Interviewer: The target is a STAS domain-containing protein from Planobispora rosea: MHRRTSPVRRFAVRSDLTAVVLDAAGVPFCDSVGLSALIGVLKQSQAAHKRLALSGVHGTLARLLALTGLAQAFEIHDDVQQAIQAIQAAGSGA

The starting design is an 88-residue minibinder: SDAEVLATLYFRPPVGGRVLPIRAELWRENGRLPLVLRFREGEPDEDYPDDGDITASIDNAEARDFAETAREIIAAFVEGMEEAYENQ

Here is the predicted structure of the unmutated complex.
Amino acid sequence: MHRRTSPVRRFAVRSDLTAVVLDAAGVPFCDSVGLSALIGVLKQSQAAHKRLALSGVHGTLARLLALTGLAQAFEIHDDVQQAIQAIQAAGSGA
Amino acid sequence: SDAEVLATLYFRPPVGGRVLPIRAELWRENGRLPLVLRFREGEPDEDYPDDGDITASIDNAEARDFAETAREIIAAFVEGMEEAYENQ
């Protein structure tokens, strides 16, 4: 079966993947190993020119980000809706 | 309100020195950007893959490329965790 690779479909699929929100609200805990892996994902998204946002950061992940000073490396929003709104506003305005 | 679930991915990362089933839902709101990968603790009676495998239930065929991107993100996450635990 042919992928729908027409200019319109390809553009829409590629455009739809310019940004991803990772929602961690339902994740019970994260340790320093999990944080290291998350940094790797961030670097991959930057290399692929994709915006990566986090929402629902809480518990052990929030503590690790504060202790390491790495919170500023991530785009963090209080919840998924705020992350969606921030990304949609940039896509519309830029 | 118009959230569309595109795929659900199932995996068991080594979290806190144990295996914890994770369900990741790939969805978008109103057919638009961004894609959201929502992680939740999985239910005990759901069918999860062994080891570092990732399975996906794709809710429509047009979502396959999006689900593959989500699989790649999760795989990088799991591989990073496995490498770190092996070195600790």

Where do they meet?

Designer: The binder's third strand pairs with the target strand around Val21 and Asp23. Its helix lies against target Val33, Ala37 and Val41, and its second strand reaches target Val80 and Ile84. All structures and outcomes here are computed predictions, not measurements.

Interviewer: The first step is R38A. Is predicted binding stronger or weaker?

Designer: Much stronger, so this becomes the best design so far. Binder Arg38, on the third strand, forms a salt bridge with target Asp23, whereas alanine only touches it. Small contacts shift elsewhere too. Perhaps accommodating a long, flexible side chain here costs more than the charge pair repays.

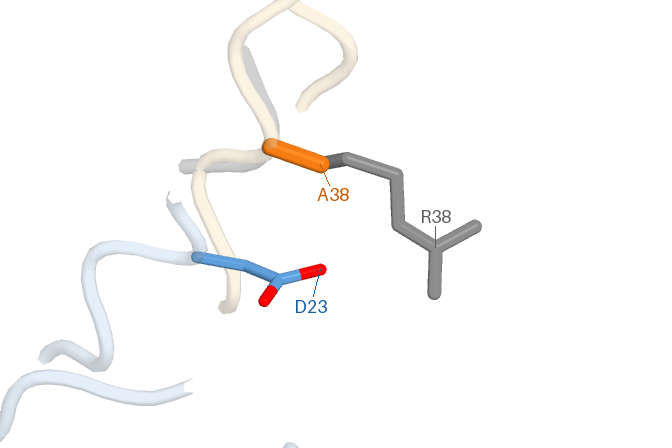
R38A beside target Asp23, with the old side chain gray, the new one orange and target residues blue. Here and below, any dashes link polar atoms that lie close in one sampled model; the text follows the consensus of the predictions, so the two can differ.

Interviewer: What do P34V and E41N do to affinity?

Designer: They raise predicted affinity, and both are kept. Binder Val34 retains proline's contacts with target Ala19, Ile84 and Ile87, and valine generally suits a strand better. In the binder's loop, Glu41 only grazes the target, while Asn41 lies against target Val27, Pro28 and Phe29 and hydrogen-bonds to the backbone of Gly26 and Phe29. Either substitution could be responsible.

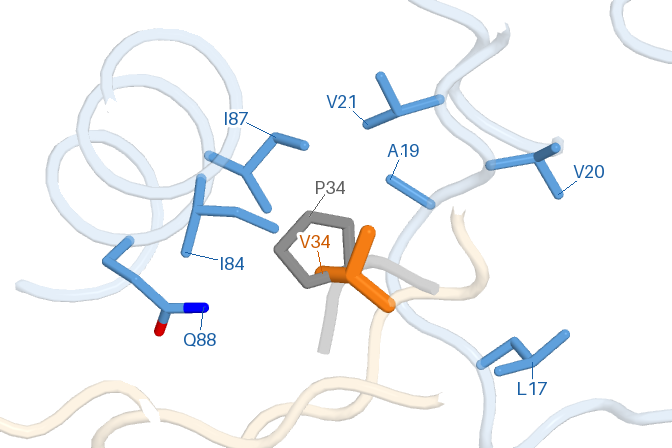
P34V with target residues including Ala19, Ile84 and Ile87.

Interviewer: Is the binder improved by E72H with Y85F?

Designer: It appears not; modelled binding is about the same, so neither stays. On the binder's helix, Glu72 rests against target Arg10, which histidine only brushes. Phe85 meets target Val33 as tyrosine does, suggesting the hydroxyl is dispensable.

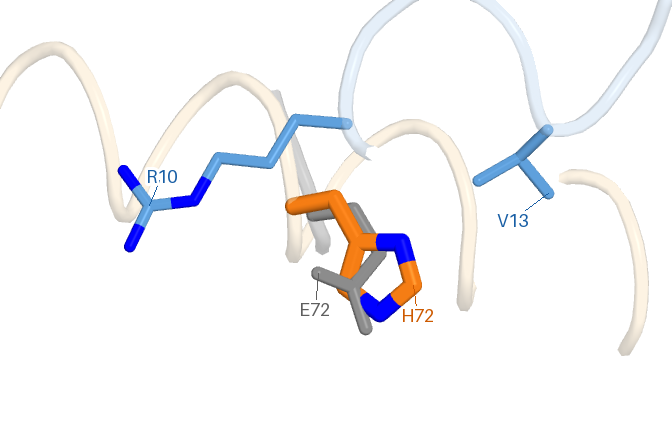
E72H near target Arg10 and Val13.

Interviewer: Does E68D give the target a stronger partner than the best design so far?

Designer: No, a roughly equivalent one is predicted, and it is set aside. Neither acid at this binder helix position makes lasting contact with the target.

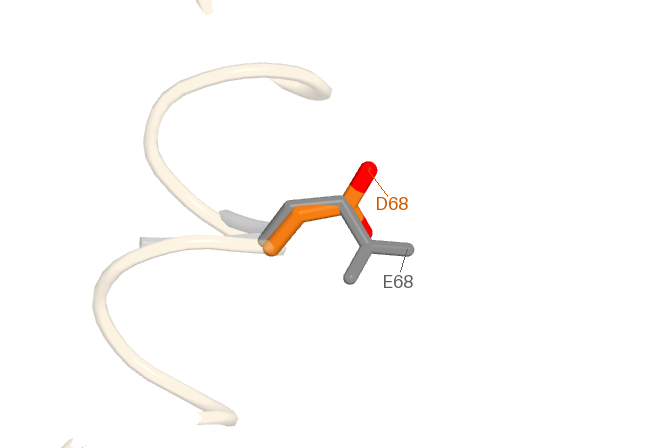
E68D, with no target residue close enough to draw.

Interviewer: Could L33P with V34R give a tighter hold?

Designer: No, the predicted hold is far looser, and both are dropped. Binder Leu33 makes a backbone hydrogen bond with target Thr18, which proline, having no amide hydrogen, loses. Arg34 keeps target Ile87 but gives up Ala19 and Ile84, and binder Leu35 loses its backbone bond to Ala19. Disrupted strand pairing and a charge on a hydrophobic patch may both contribute.

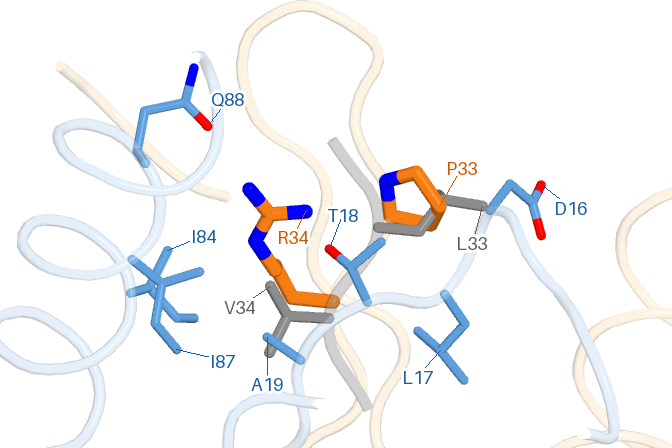
L33P and V34R with target residues including Thr18, Ala19, Ile84 and Ile87.

Interviewer: Can A38S be regarded as beneficial?

Designer: No, it is computed to be inconsequential, so alanine stays. Binder Ser38 hydrogen-bonds to target Asp23, which Ala38 now hardly reaches. Again, a polar interaction with that aspartate brings no evident advantage.

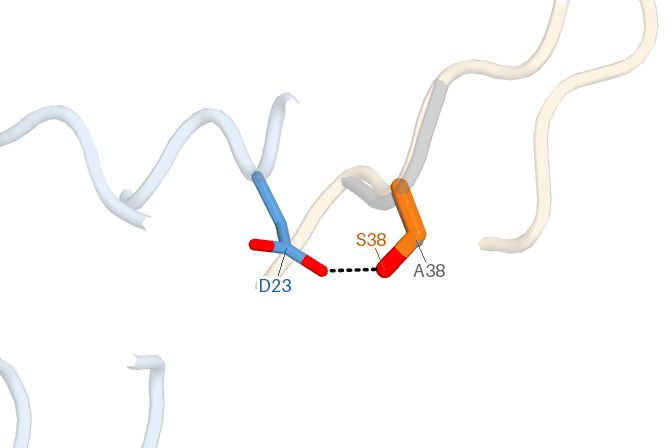
A38S beside target Asp23.

Interviewer: With E29L and A38I, is binding stronger or weaker?

Designer: Weaker, by prediction, so neither is kept. On the binder's second strand, Leu29 adds target Ile87 to glutamate's contacts with Ile84 and Gln88. Binder Ile38 presses against target Asp23. Yet binder Trp27, Val34 and Leu35 lose touch with target Val80, Ile84 and Leu17, respectively. The new side chains may unsettle their neighbours, though I cannot separate their effects.

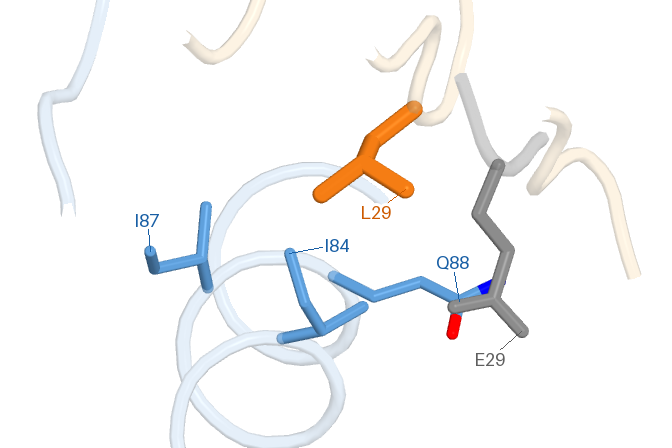
E29L with target Ile84, Ile87 and Gln88.

Interviewer: What do W27R and T55N do to affinity?

Designer: They reduce predicted affinity and are discarded. Binder Trp27, on the second strand, covers target Val80, Gln81 and Ile84, while arginine reaches only Ile84. Binder Val34 also loses target Ala19 and Ile84. Position 55, on the binder's fourth strand, has no stable contact either way, so losing the broad ring is the likelier cause.

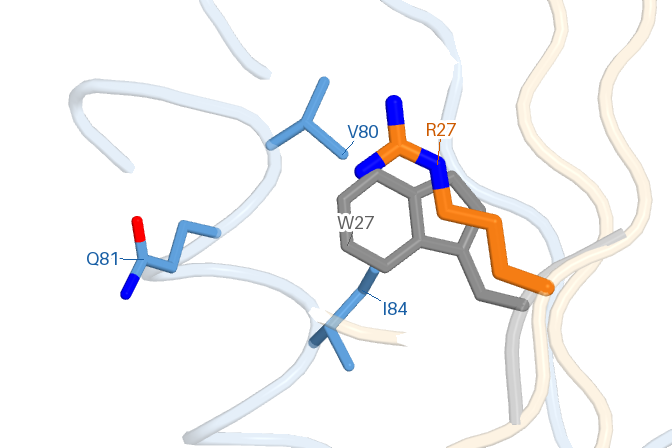
W27R with target Val80, Gln81 and Ile84.

Interviewer: Is the binder improved by R32Y and L33M?

Designer: Apparently not; computed binding hardly moves, and neither is adopted. Binder Tyr32 keeps target Thr18 and Gln88 but loses arginine's hydrogen bond to the Gly91 backbone. Binder Met33, like leucine, touches target Leu17 and pairs with the Thr18 backbone, so the strand seems to tolerate changes that preserve this pairing.

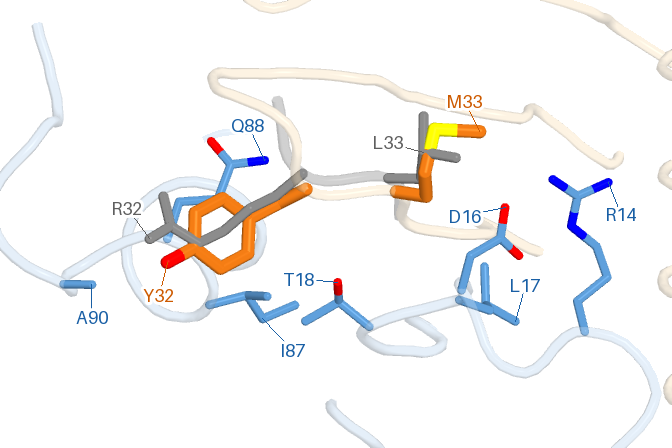
R32Y and L33M with target residues including Leu17, Thr18 and Gln88.

Interviewer: Does E79H give the target a stronger partner?

Designer: No, an equivalent one in the prediction, so glutamate remains. Glu79, on the binder's helix, forms a salt bridge with target Arg10, and histidine makes no lasting contact. That bridge seems to add little, as is common for charge pairs exposed to water.

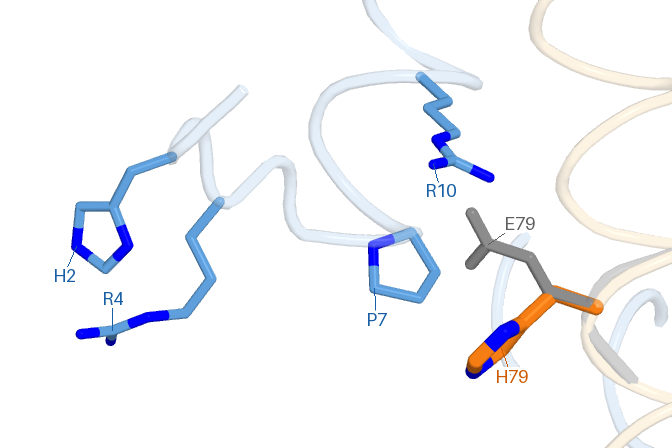
E79H with target His2, Arg4, Pro7 and Arg10.

Interviewer: Could F77L with Q88K tighten the hold?

Designer: No, a looser hold is predicted, and both are rejected. Phe77, on the binder's helix, sits against target Ala37, Leu38 and Val41, and the smaller leucine misses Leu38. At the binder's end, Gln88 touches target Val33, while lysine finds no stable partner. Either loss of packing could matter.

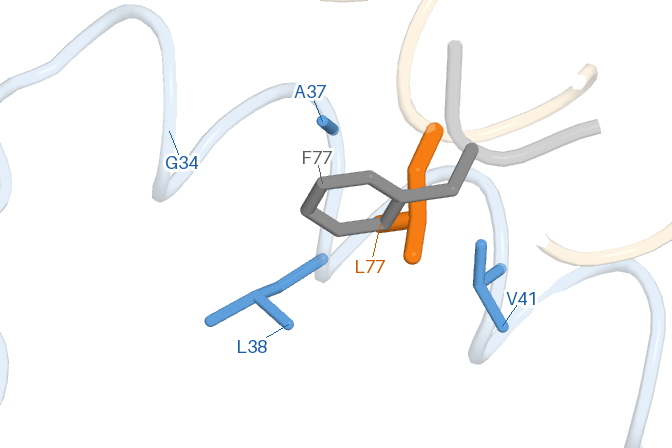
F77L with target Gly34, Ala37, Leu38 and Val41.

Interviewer: Is F39D beneficial for engaging the target?

Designer: No, it is predicted to be highly detrimental, so phenylalanine stays. Binder Phe39, on the third strand, lies against target Leu22 and pairs with the Asp23 backbone. Aspartate loses both interactions, and binder Asn41 comes away from target Gly26, Val27 and Pro28. An acid probably fits poorly beside a leucine and another acid, loosening the adjoining loop too.

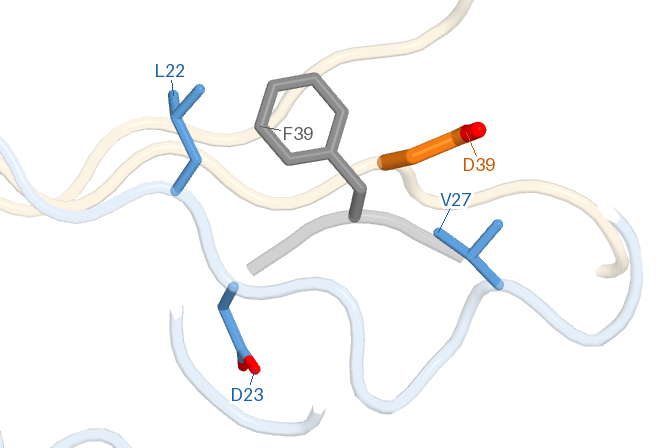
F39D with target Leu22, Asp23 and Val27.

Interviewer: Stronger or weaker for W27R with I73V?

Designer: Weaker in the model, and neither is carried forward. Binder Arg27 again gives up target Val80 and Gln81, while Val73, on the binder's helix, touches target Phe11 as isoleucine does. The repeated decline points toward W27R, although it never appears alone.

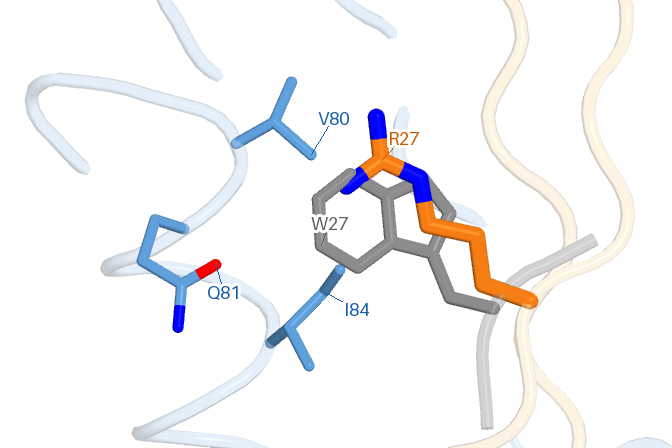
W27R beside target Val80, Gln81 and Ile84.

Interviewer: What do T69A and A76V do to affinity?

Designer: They raise predicted affinity, and both join the best design so far. On the binder's helix, Ala69 only skims target Arg14, which threonine rests against. Binder Ala76 touches target Arg10, whereas Val76 reaches Val41 and Gln44. Extra hydrophobic bulk against that target helix is a plausible reason, but the two substitutions are not separated.

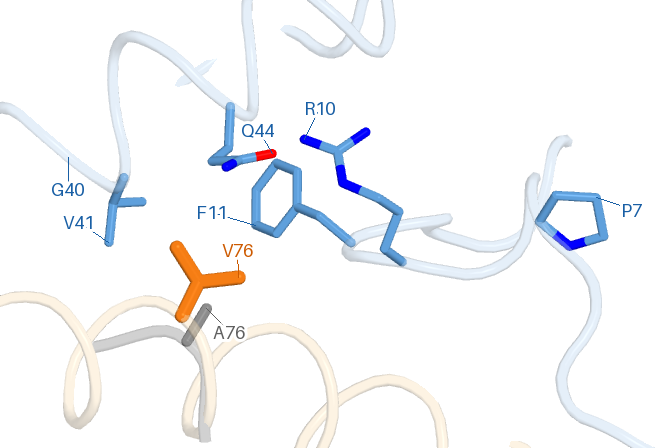
A76V with target residues including Arg10, Val41 and Gln44.

Interviewer: Is this binder improved by N30D and V76L?

Designer: It appears not; expected binding is similar, so neither stays. Binder loop position 30 has no lasting contact either way. Binder Leu76 keeps target Gln44 and trades Val41 for Phe11, one hydrophobic partner for another.

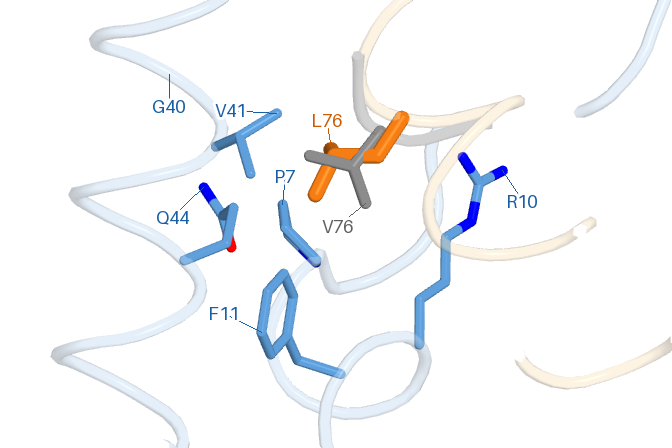
V76L with target residues including Phe11, Val41 and Gln44.

Interviewer: Do L35W and F66E make a stronger partner?

Designer: No, a far weaker one is predicted, and both are dropped. Binder Leu35 touches target Leu17 and pairs with the backbone of Ala19 and Val21, while Phe66, on the binder's helix, rests on target Arg14. The variant cannot be placed reliably, so its contacts explain nothing. Crowding by tryptophan or loss of the phenyl ring are only guesses.

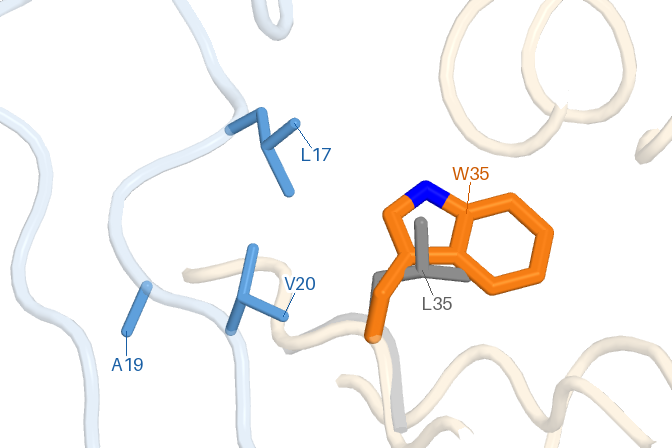
L35W with target Leu17, Ala19 and Val20.

Interviewer: Could R40K give a tighter hold?

Designer: No, the modelled hold stays similar, and arginine remains. At this binder loop position, both residues carry a positive charge and only graze target Gly26 and Val27.

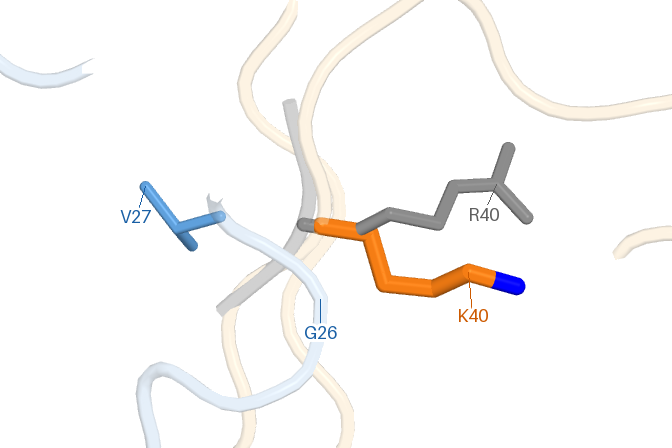
R40K near target Gly26 and Val27.

Interviewer: Can E68D with E86A be regarded as beneficial?

Designer: No, the pair is predicted to be inconsequential and is left out. Neither binder helix position engages the target consistently, before or after.

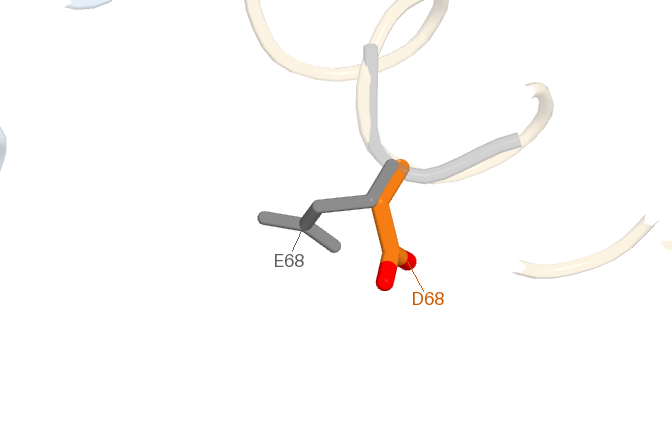
E68D, with no target residue near enough to show.

Interviewer: And E68D with V76L: stronger or weaker?

Designer: Neither; predicted binding is about equal, so the best design so far stands. Binder position 68 still has no stable contact. Binder Leu76 keeps target Val41 and Gln44 and adds Pro7, and binder Glu72 gains a salt bridge with target Arg10, without evident benefit.

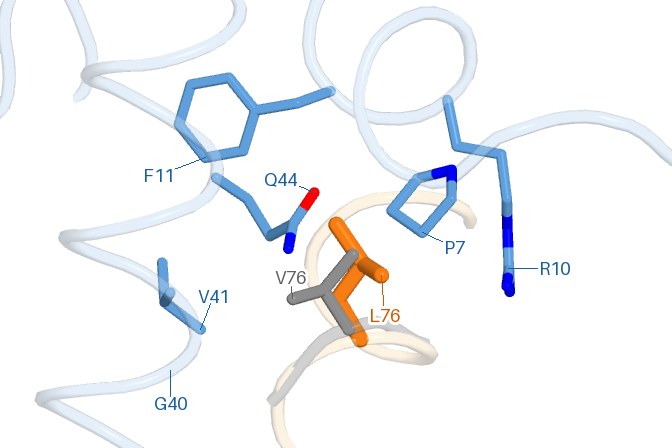
V76L with target residues including Pro7, Arg10, Val41 and Gln44.

Interviewer: Which design is best overall?

Designer: The one carrying P34V, R38A, E41N, T69A and A76V. It has a confidently modelled interface and is predicted to bind far better than the start: SDAEVLATLYFRPPVGGRVLPIRAELWRENGRLVLVLAFRNGEPDEDYPDDGDITASIDNAEARDFAEAAREIIAVFVEGMEEAYENQ

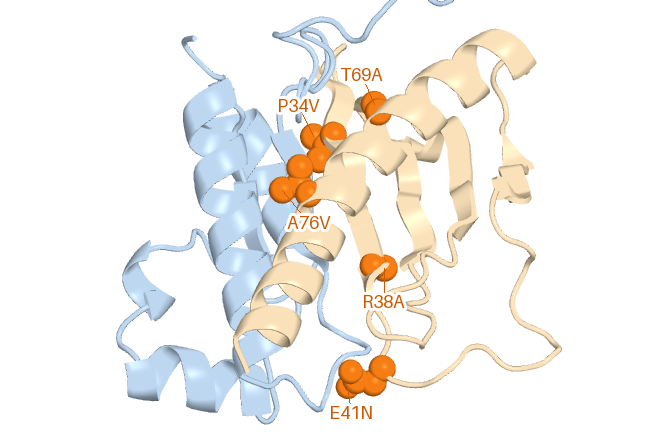
The final complex, with the target pale blue, the binder pale orange and side chains that differ from the start as orange spheres.

Interviewer: What does this target want from a binder?

Designer: The predictions favor unbroken backbone pairing between binder residues 33 to 39 and target Thr18 to Asp23, supported by hydrophobic side chains at binder positions 33 to 37 and especially Phe39. Binder position 38 does best small, as alanine or serine. Binder Val34 and Asn41 are favored together, with the asparagine bonding to the target's loop.

On either side, the predictions favor hydrophobic cover: binder Trp27 over target Val80 and Ile84, binder Phe77 over target Ala37, Leu38 and Val41, and valine or leucine at binder position 76, alongside Ala69. These preferences come from paired substitutions, so individual credit is uncertain.

They argue against an acid at binder position 39 and, less separably, against proline at 33, arginine at 27 or 34, Leu29 with Ile38, and Trp35 with Glu66. Salt bridges to target Arg10 or Asp23 bring no predicted advantage.